A binder for this site on the DUF4242 domain-containing protein from Actinomycetes faces a mixed surface. Its strands and loops place hydrophobic side chains among charged and polar ones, and covering such a surface means displacing water from both kinds. All structures and effects described here are computed, and none has been confirmed by experiment.

Target sequence: MSRSTTYQVLTRGKFAPLDEEQRAALLAQVDDHGVLSARFTEEGTVNYERGLHGFTFRVLIPATDEDTEQLVLSKAEELAVAAVAKLGAGCVELKSVSTDLASIKIKRKGR

Starting binder, a helical minibinder of 66 residues: SDEEVYEAYKNFSIEQLIKRIIFFSLMLIGYLKLGDDKMIRKTINIIIQIIKLLIRKLKRKIKEAQ

The predicted pose of the binder on its target:
Amino acid sequence: MSRSTTYQVLTRGKFAPLDEEQRAALLAQVDDHGVLSARFTEEGTVNYERGLHGFTFRVLIPATDEDTEQLVLSKAEELAVAAVAKLGAGCVELKSVSTDLASIKIKRKGR
Amino acid sequence: SDEEVYEAYKNFSIEQLIKRIIFFSLMLIGYLKLGDDKMIRKTINIIIQIIKLLIRKLKRKIKEAQ
């Protein structure tokens, strides 16, 4: 019997080597990618800093308990690559972790 | 930096600040799983600064009720 849940996936990576045009494009957008405005969304958000050393990608992946964590992480990494590609860059050294929202959700019944 | 957190959240309501604390607490869990010491420390500092702002707003609200 399957149950549905949502995973929060955090993917860390490095930008593949950047040329001058890629650096300029990332720096032009950097104020829109600060961590203080970041959210977990089903579209995902990319955050990076002016040093351009790396990025963090955050995404919500709906799943059932029949989905493996490996599948969830693989899907999140595909979304991260696509999101960074829209910024004009490639990704290397991706590492992802997930958190099952059902396992950490704070119950609010009776409040 | 401390000033960046203040400028980003100074006009947030108490409810909005609590939601941001929850968000960064979930982020902290992720960075702990990654073992990213730099981001762990940065995230803890952000949480502390938001809590300081929340406390300031709560103290003002209590004074205004008196």

At the start, the binder's second helix lies against the target's strands and adjoining loops, while side chains from all three helices gather around target L36.

## Step 1: L26V and I51K

Binder L26, on helix 2, rests against target Q8 and I104, while binder I51, on helix 3, makes no lasting contact. The variant with L26V and I51K is predicted to perform better than the start, and it becomes the working design.

The shorter valine meets target F40 and T99, and the lysine stays off the target. A better fit at position 26 is plausible, but the two changes cannot be credited separately.

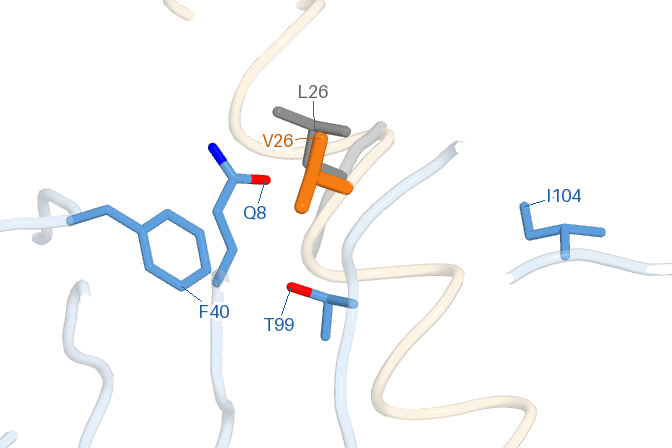
L26V, with the old side chain in gray, the new one in orange, and target Q8, F40, T99 and I104 in blue. The close-ups each come from a single predicted structure, whose polar contacts are dashed; the text goes by what most predictions agree on, which may be fewer bonds.

## Step 2: M27F

Binder M27, on helix 2, touches target L10, F40 and R58. Given M27F, the binder is expected to bind far worse, so methionine stays.

The ring keeps target F40 and R58 and reaches V35 and A38, but leaves L10. A rigid, bulky group probably fits poorly where a flexible chain could adapt.

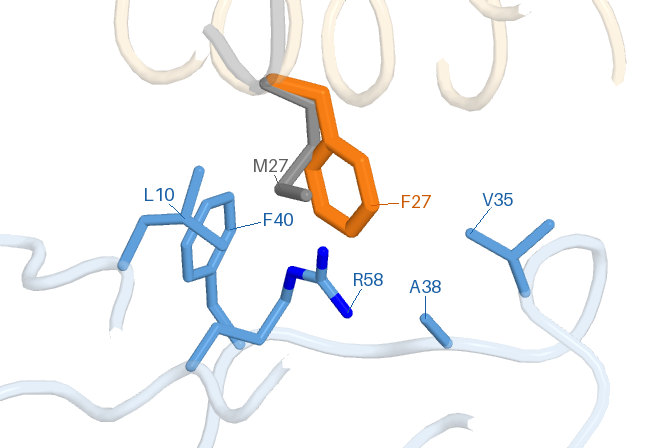
M27F with target L10, V35, A38, F40 and R58.

## Step 3: M27D

M27D puts a short acid in place of the same methionine, beside target L10, F40 and R58. Predicted binding goes up, and the change is kept.

Aspartate trades the hydrophobic contacts for a salt bridge with target R58. Pairing with that positive charge appears to be worth more than the packing given up.

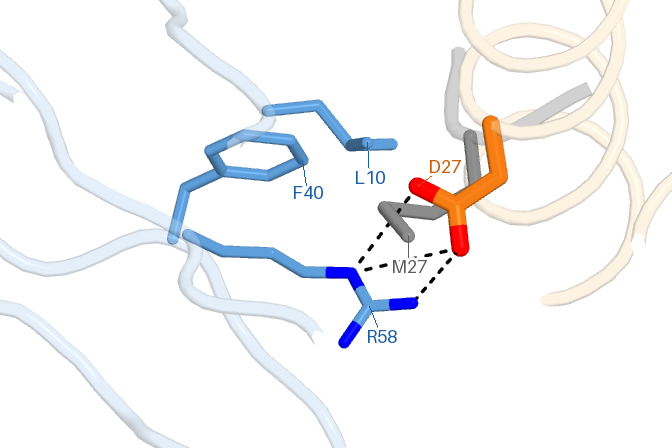
M27D with target L10, F40 and R58.

## Step 4: G30L

Binder G30, on helix 2, only grazes target V97 and T99. G30L makes the binder more potent in the prediction and joins the working design.

Leucine reaches target L10, F40, V97, S98 and T99, and binder V26 now settles against target Q8 and F40. The new side chain likely fills a largely hydrophobic gap, and leucine also favors a helix more than glycine does.

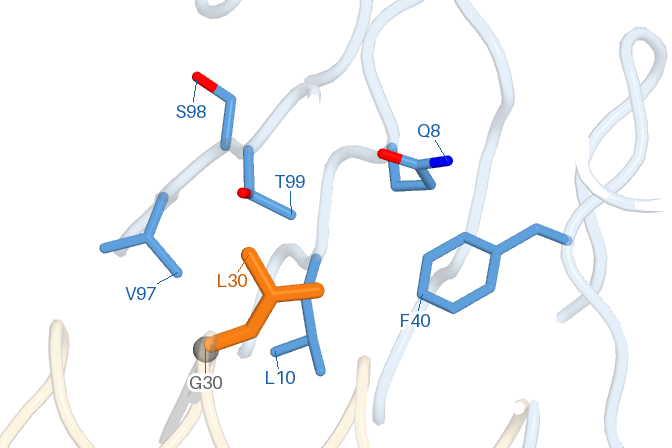
G30L with target L10, F40, V97, S98 and T99.

## Step 5: V26Q

Binder V26 lies against target Q8 and F40. Under V26Q, computed affinity hardly moves, and valine is retained.

Glutamine hydrogen bonds to target Q8 but gives up F40, so the polar gain may simply offset the lost packing.

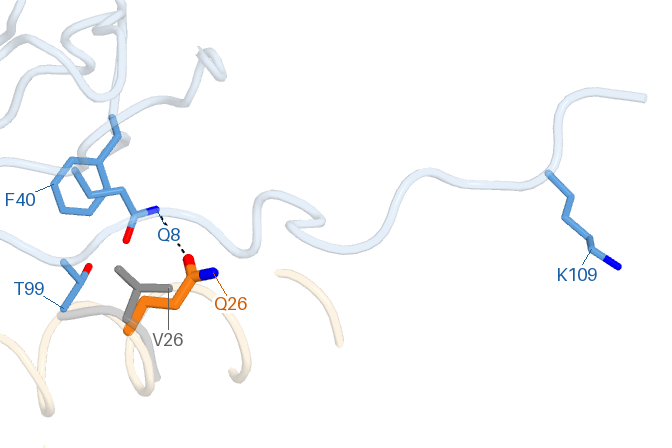
V26Q with target Q8, F40 and T99.

## Step 6: L30I

L30I substitutes an isomer for the leucine that spans target L10, F40 and V97 through T99. The variant is predicted to perform far worse than the working design and is dropped.

Isoleucine holds only target L10 and V97. Binder V26 also loses target Q8 and F40, and binder Y31 loses target L10. Branching next to the backbone probably suits this space poorly and disturbs the seating of the helix.

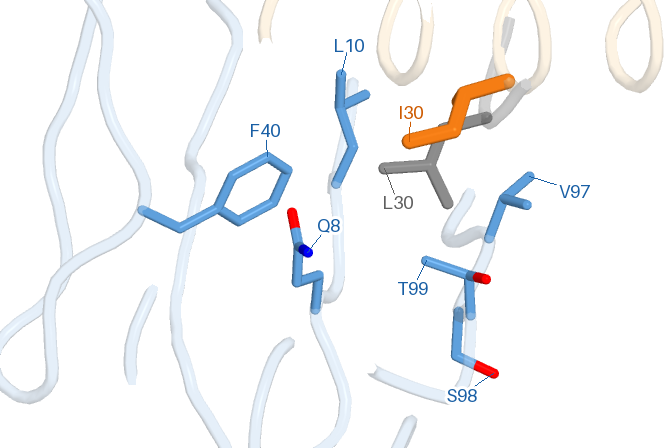
L30I with target L10, F40, V97, S98 and T99.

## Step 7: F23V

Binder F23, on helix 2, lays its ring against target A38, R39, F40 and R58. With F23V, the binder is expected to bind about as well as before, and phenylalanine stays.

Valine touches only target F40. Elsewhere, binder I29 gains target T99, while binder L34 loses target R12 and K95. The ring's broad contact seems to contribute less than its extent suggests.

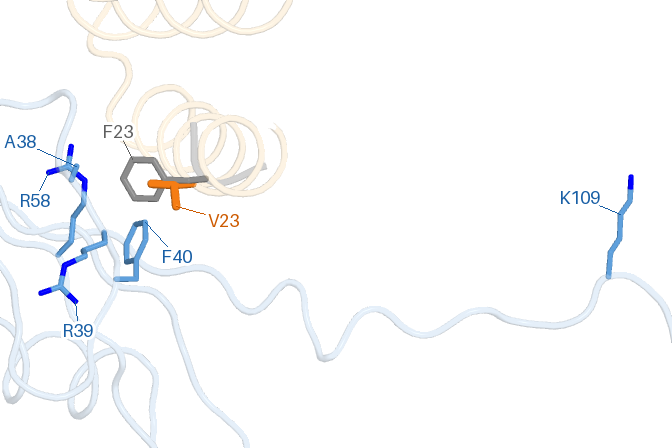
F23V with target A38, R39, F40 and R58.

## Step 8: I46V

Binder I46, on helix 3, leans on target L36. With I46V, modelled binding stays put, and the change is not adopted.

Valine just brushes target L36. Other binder side chains surround that leucine, which may make the missing carbon easy to spare.

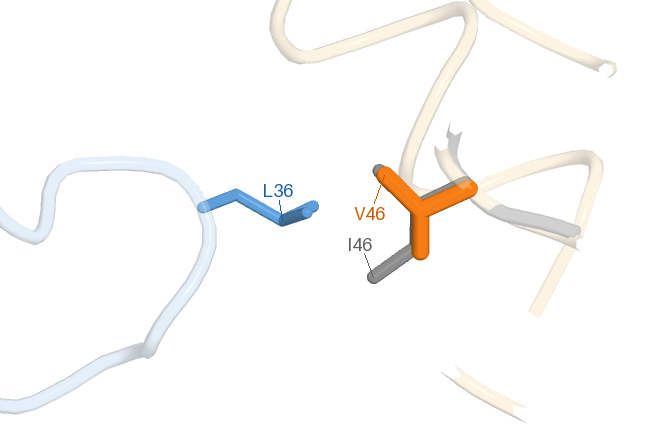
I46V with target L36.

## Step 9: R20L and F23H

Binder R20, on helix 2, hydrogen bonds to the backbone of target L36 and A38, while binder F23 covers target A38 through F40 and R58. Together, R20L and F23H render the binder far less potent in the prediction, and neither is kept.

Leucine finds no stable partner. Histidine bonds to the backbone of target A38 and touches R39 and F40. Losing the arginine's hold on the loop is a plausible cause, although neither change is tested alone.

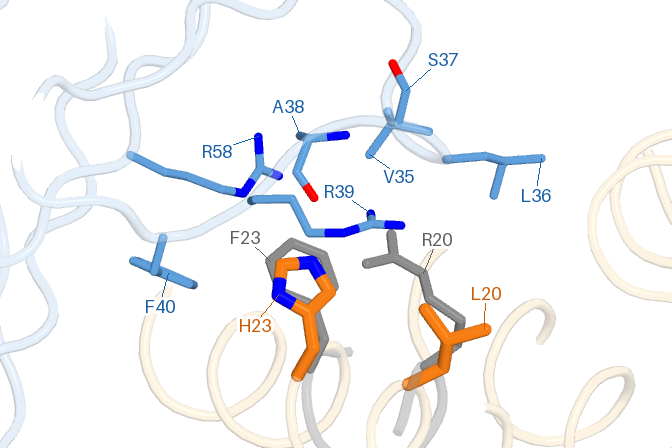
R20L and F23H with target L36, A38, R39, F40 and R58.

## Step 10: V5E

Binder V5, on helix 1, sits against target L36. Under V5E, predicted affinity moves downward, so valine remains.

Glutamate touches target G34 and L36 and bonds to the latter's backbone. However, binder A8 loses target L36, and binder V26 loses target Q8 and F40. Accommodating a charge beside the leucine may shift the binder at a cost the new bond cannot repay.

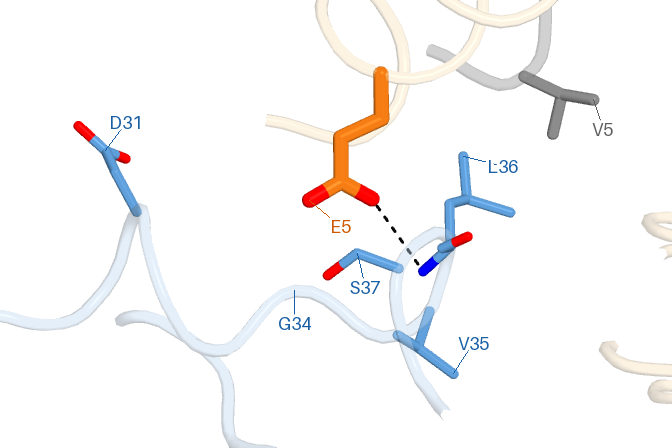
V5E, with the old binder laid onto the new pose, near target G34, V35 and L36.

## Step 11: F23Y

F23Y adds a hydroxyl to the binder ring that meets target A38, R39, F40 and R58. This variant is computed to perform worse than the working design and is set aside.

Tyrosine keeps no consistent contact with the target. Since the smaller valine is tolerated, the likely difficulty is finding room or a partner for the hydroxyl.

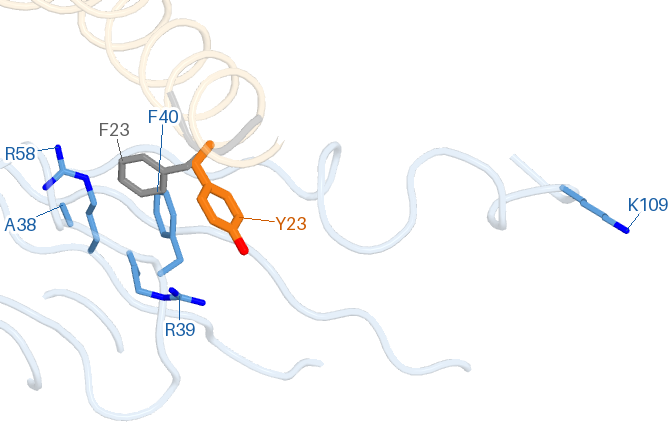
F23Y with target A38, R39, F40 and R58.

## Step 12: I29S and L30I

On helix 2, binder I29 touches target L101, and binder L30 spans target L10, F40 and V97 through T99. Given I29S and L30I, the binder is expected to bind worse, and both are discarded.

Serine loses touch with the target, and isoleucine again reaches only target L10 and V97. L30I could account for the decline, but the contacts do not clearly explain why the pair suffers less than L30I alone.

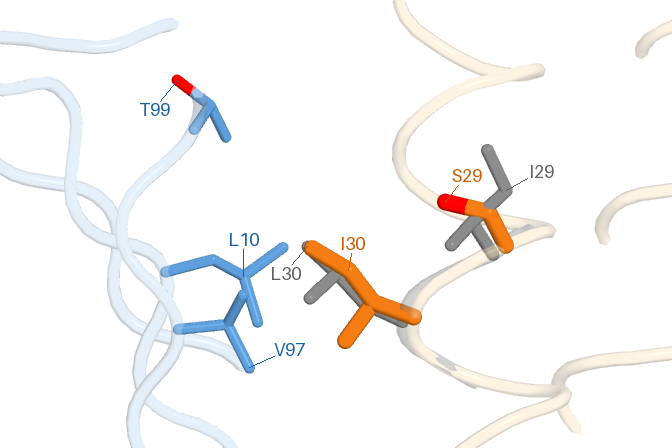
I29S and L30I, with the old binder laid onto the new pose, near target L10, V97 and T99.

## Step 13: I22E and F23W

Binder I22, on helix 2, has no regular target partner, while its neighbor F23 meets target A38 through F40 and R58. With I22E and F23W, predicted binding goes down sharply, and the working design is unchanged.

Glutamate stays off the target, and tryptophan touches only target R39. An oversized ring would fit the tyrosine result, but this step alone cannot separate the changes.

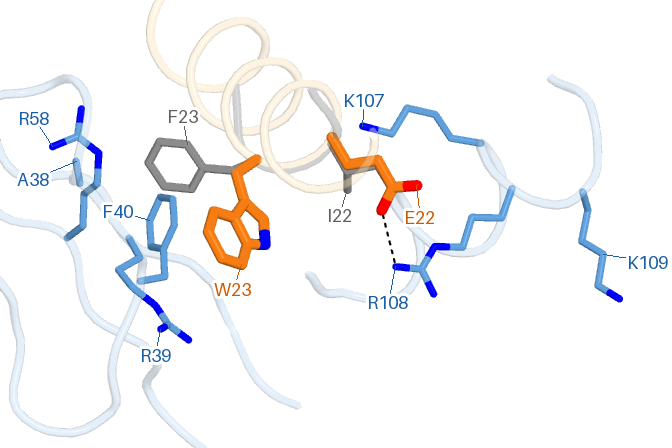
I22E and F23W with target A38, R39, F40 and R58.

## Step 14: D27E

Binder D27 forms a salt bridge with target R58. D27E, which lengthens the acid by one carbon, lowers the binder's modelled potency, so aspartate stays.

Glutamate keeps the bridge and also lies along target R58, but binder Y31 loses its hydrogen bond to that arginine. The shorter acid may be better at letting both interactions coexist.

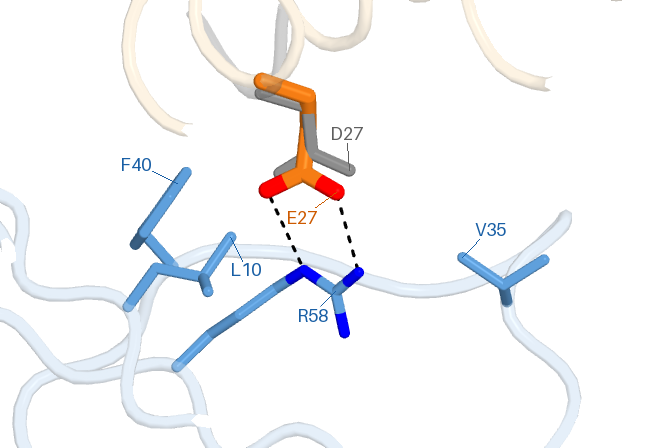
D27E with target L10, V35, F40 and R58.

## Step 15: V26I

V26I enlarges the binder valine beside target Q8 and F40. Computed affinity is essentially unmoved, and valine remains.

Isoleucine keeps both partners and adds target L101. Together with the glutamine result, this suggests a tolerant position.

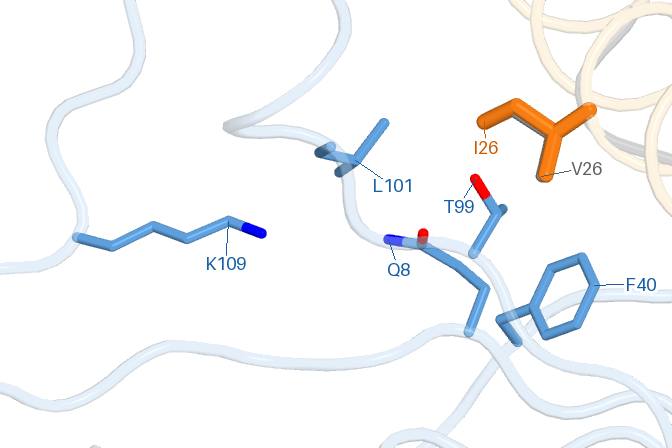
V26I with target Q8, F40 and L101.

## Step 16: K19E and L30Q

Binder K19, on helix 2, makes no persistent contact, while binder L30 sits among target L10, F40 and V97 through T99. The variant with K19E and L30Q is predicted to perform worse and is not carried forward.

Glutamate finds no partner. Glutamine touches target L10 and V97 and hydrogen bonds to T99 and the Q8 backbone, but loses F40. Binder V26 also loses its packing, and binder K33 its bond to target S98. Polar bonds may be a poor substitute for leucine's fit, though the charge reversal at position 19 could contribute.

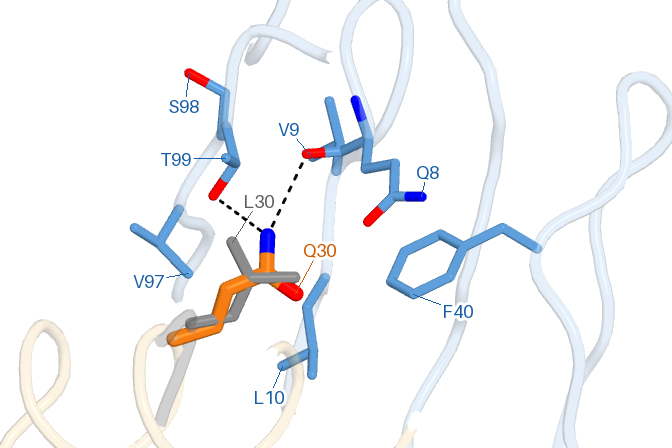
L30Q with target Q8, L10, F40, V97 and T99.

## Step 17: I22E

I22E alone replaces a binder isoleucine that does not engage the target. The binder is expected to bind much as before, and isoleucine is retained.

Glutamate likewise makes no lasting contact. This points to F23W as the main source of the large loss in step 13.

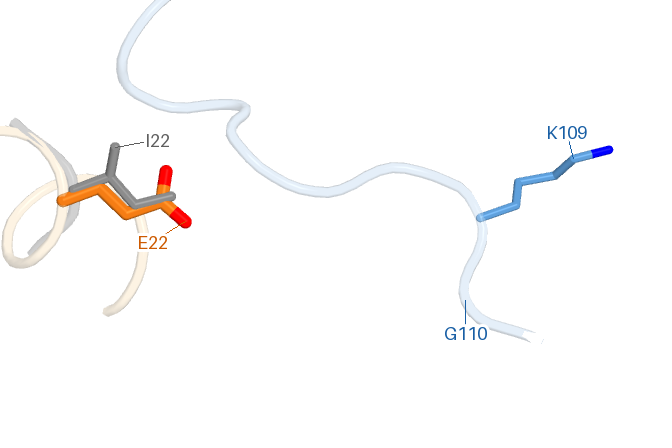
I22E with target K109 and G110.

## What the predictions favor

The best design carries L26V, M27D, G30L and I51K. It is predicted to bind far better than the start, with a confidently modelled interface.

Final sequence: SDEEVYEAYKNFSIEQLIKRIIFFSVDLILYLKLGDDKMIRKTINIIIQIKKLLIRKLKRKIKEAQ

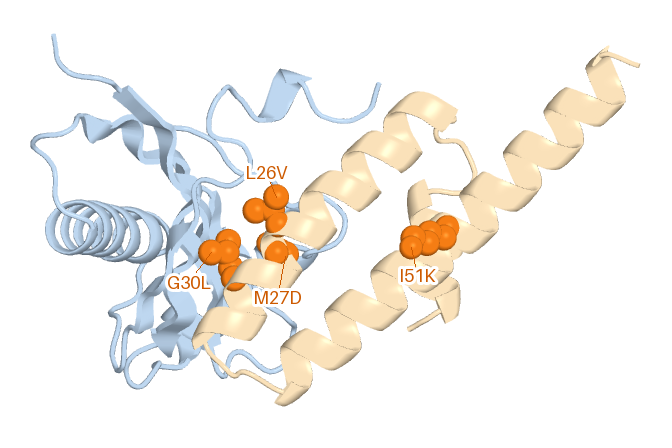
The final complex, with the target in pale blue, the binder in pale orange, and side chains that differ from the start as orange spheres.

The predictions favor a second helix with leucine at position 30, among target L10, F40 and V97, and a short acid at 27, paired with target R58 alongside binder Y31. They also favor a nonpolar setting for target L36, including valine at binder position 5. Binder R20 probably helps by holding that loop's backbone, though it is never changed alone. Salt bridges from binder D36 to target R12 and from binder K42 to target E49 persist but are untested.

Binder position 26 accepts valine, isoleucine or glutamine, 46 accepts isoleucine or valine, and 23 accepts phenylalanine or valine. The choices to avoid, by these predictions, are rings larger than phenylalanine at 23, phenylalanine or the longer acid at 27, glutamate at 5, and isoleucine or possibly glutamine at 30.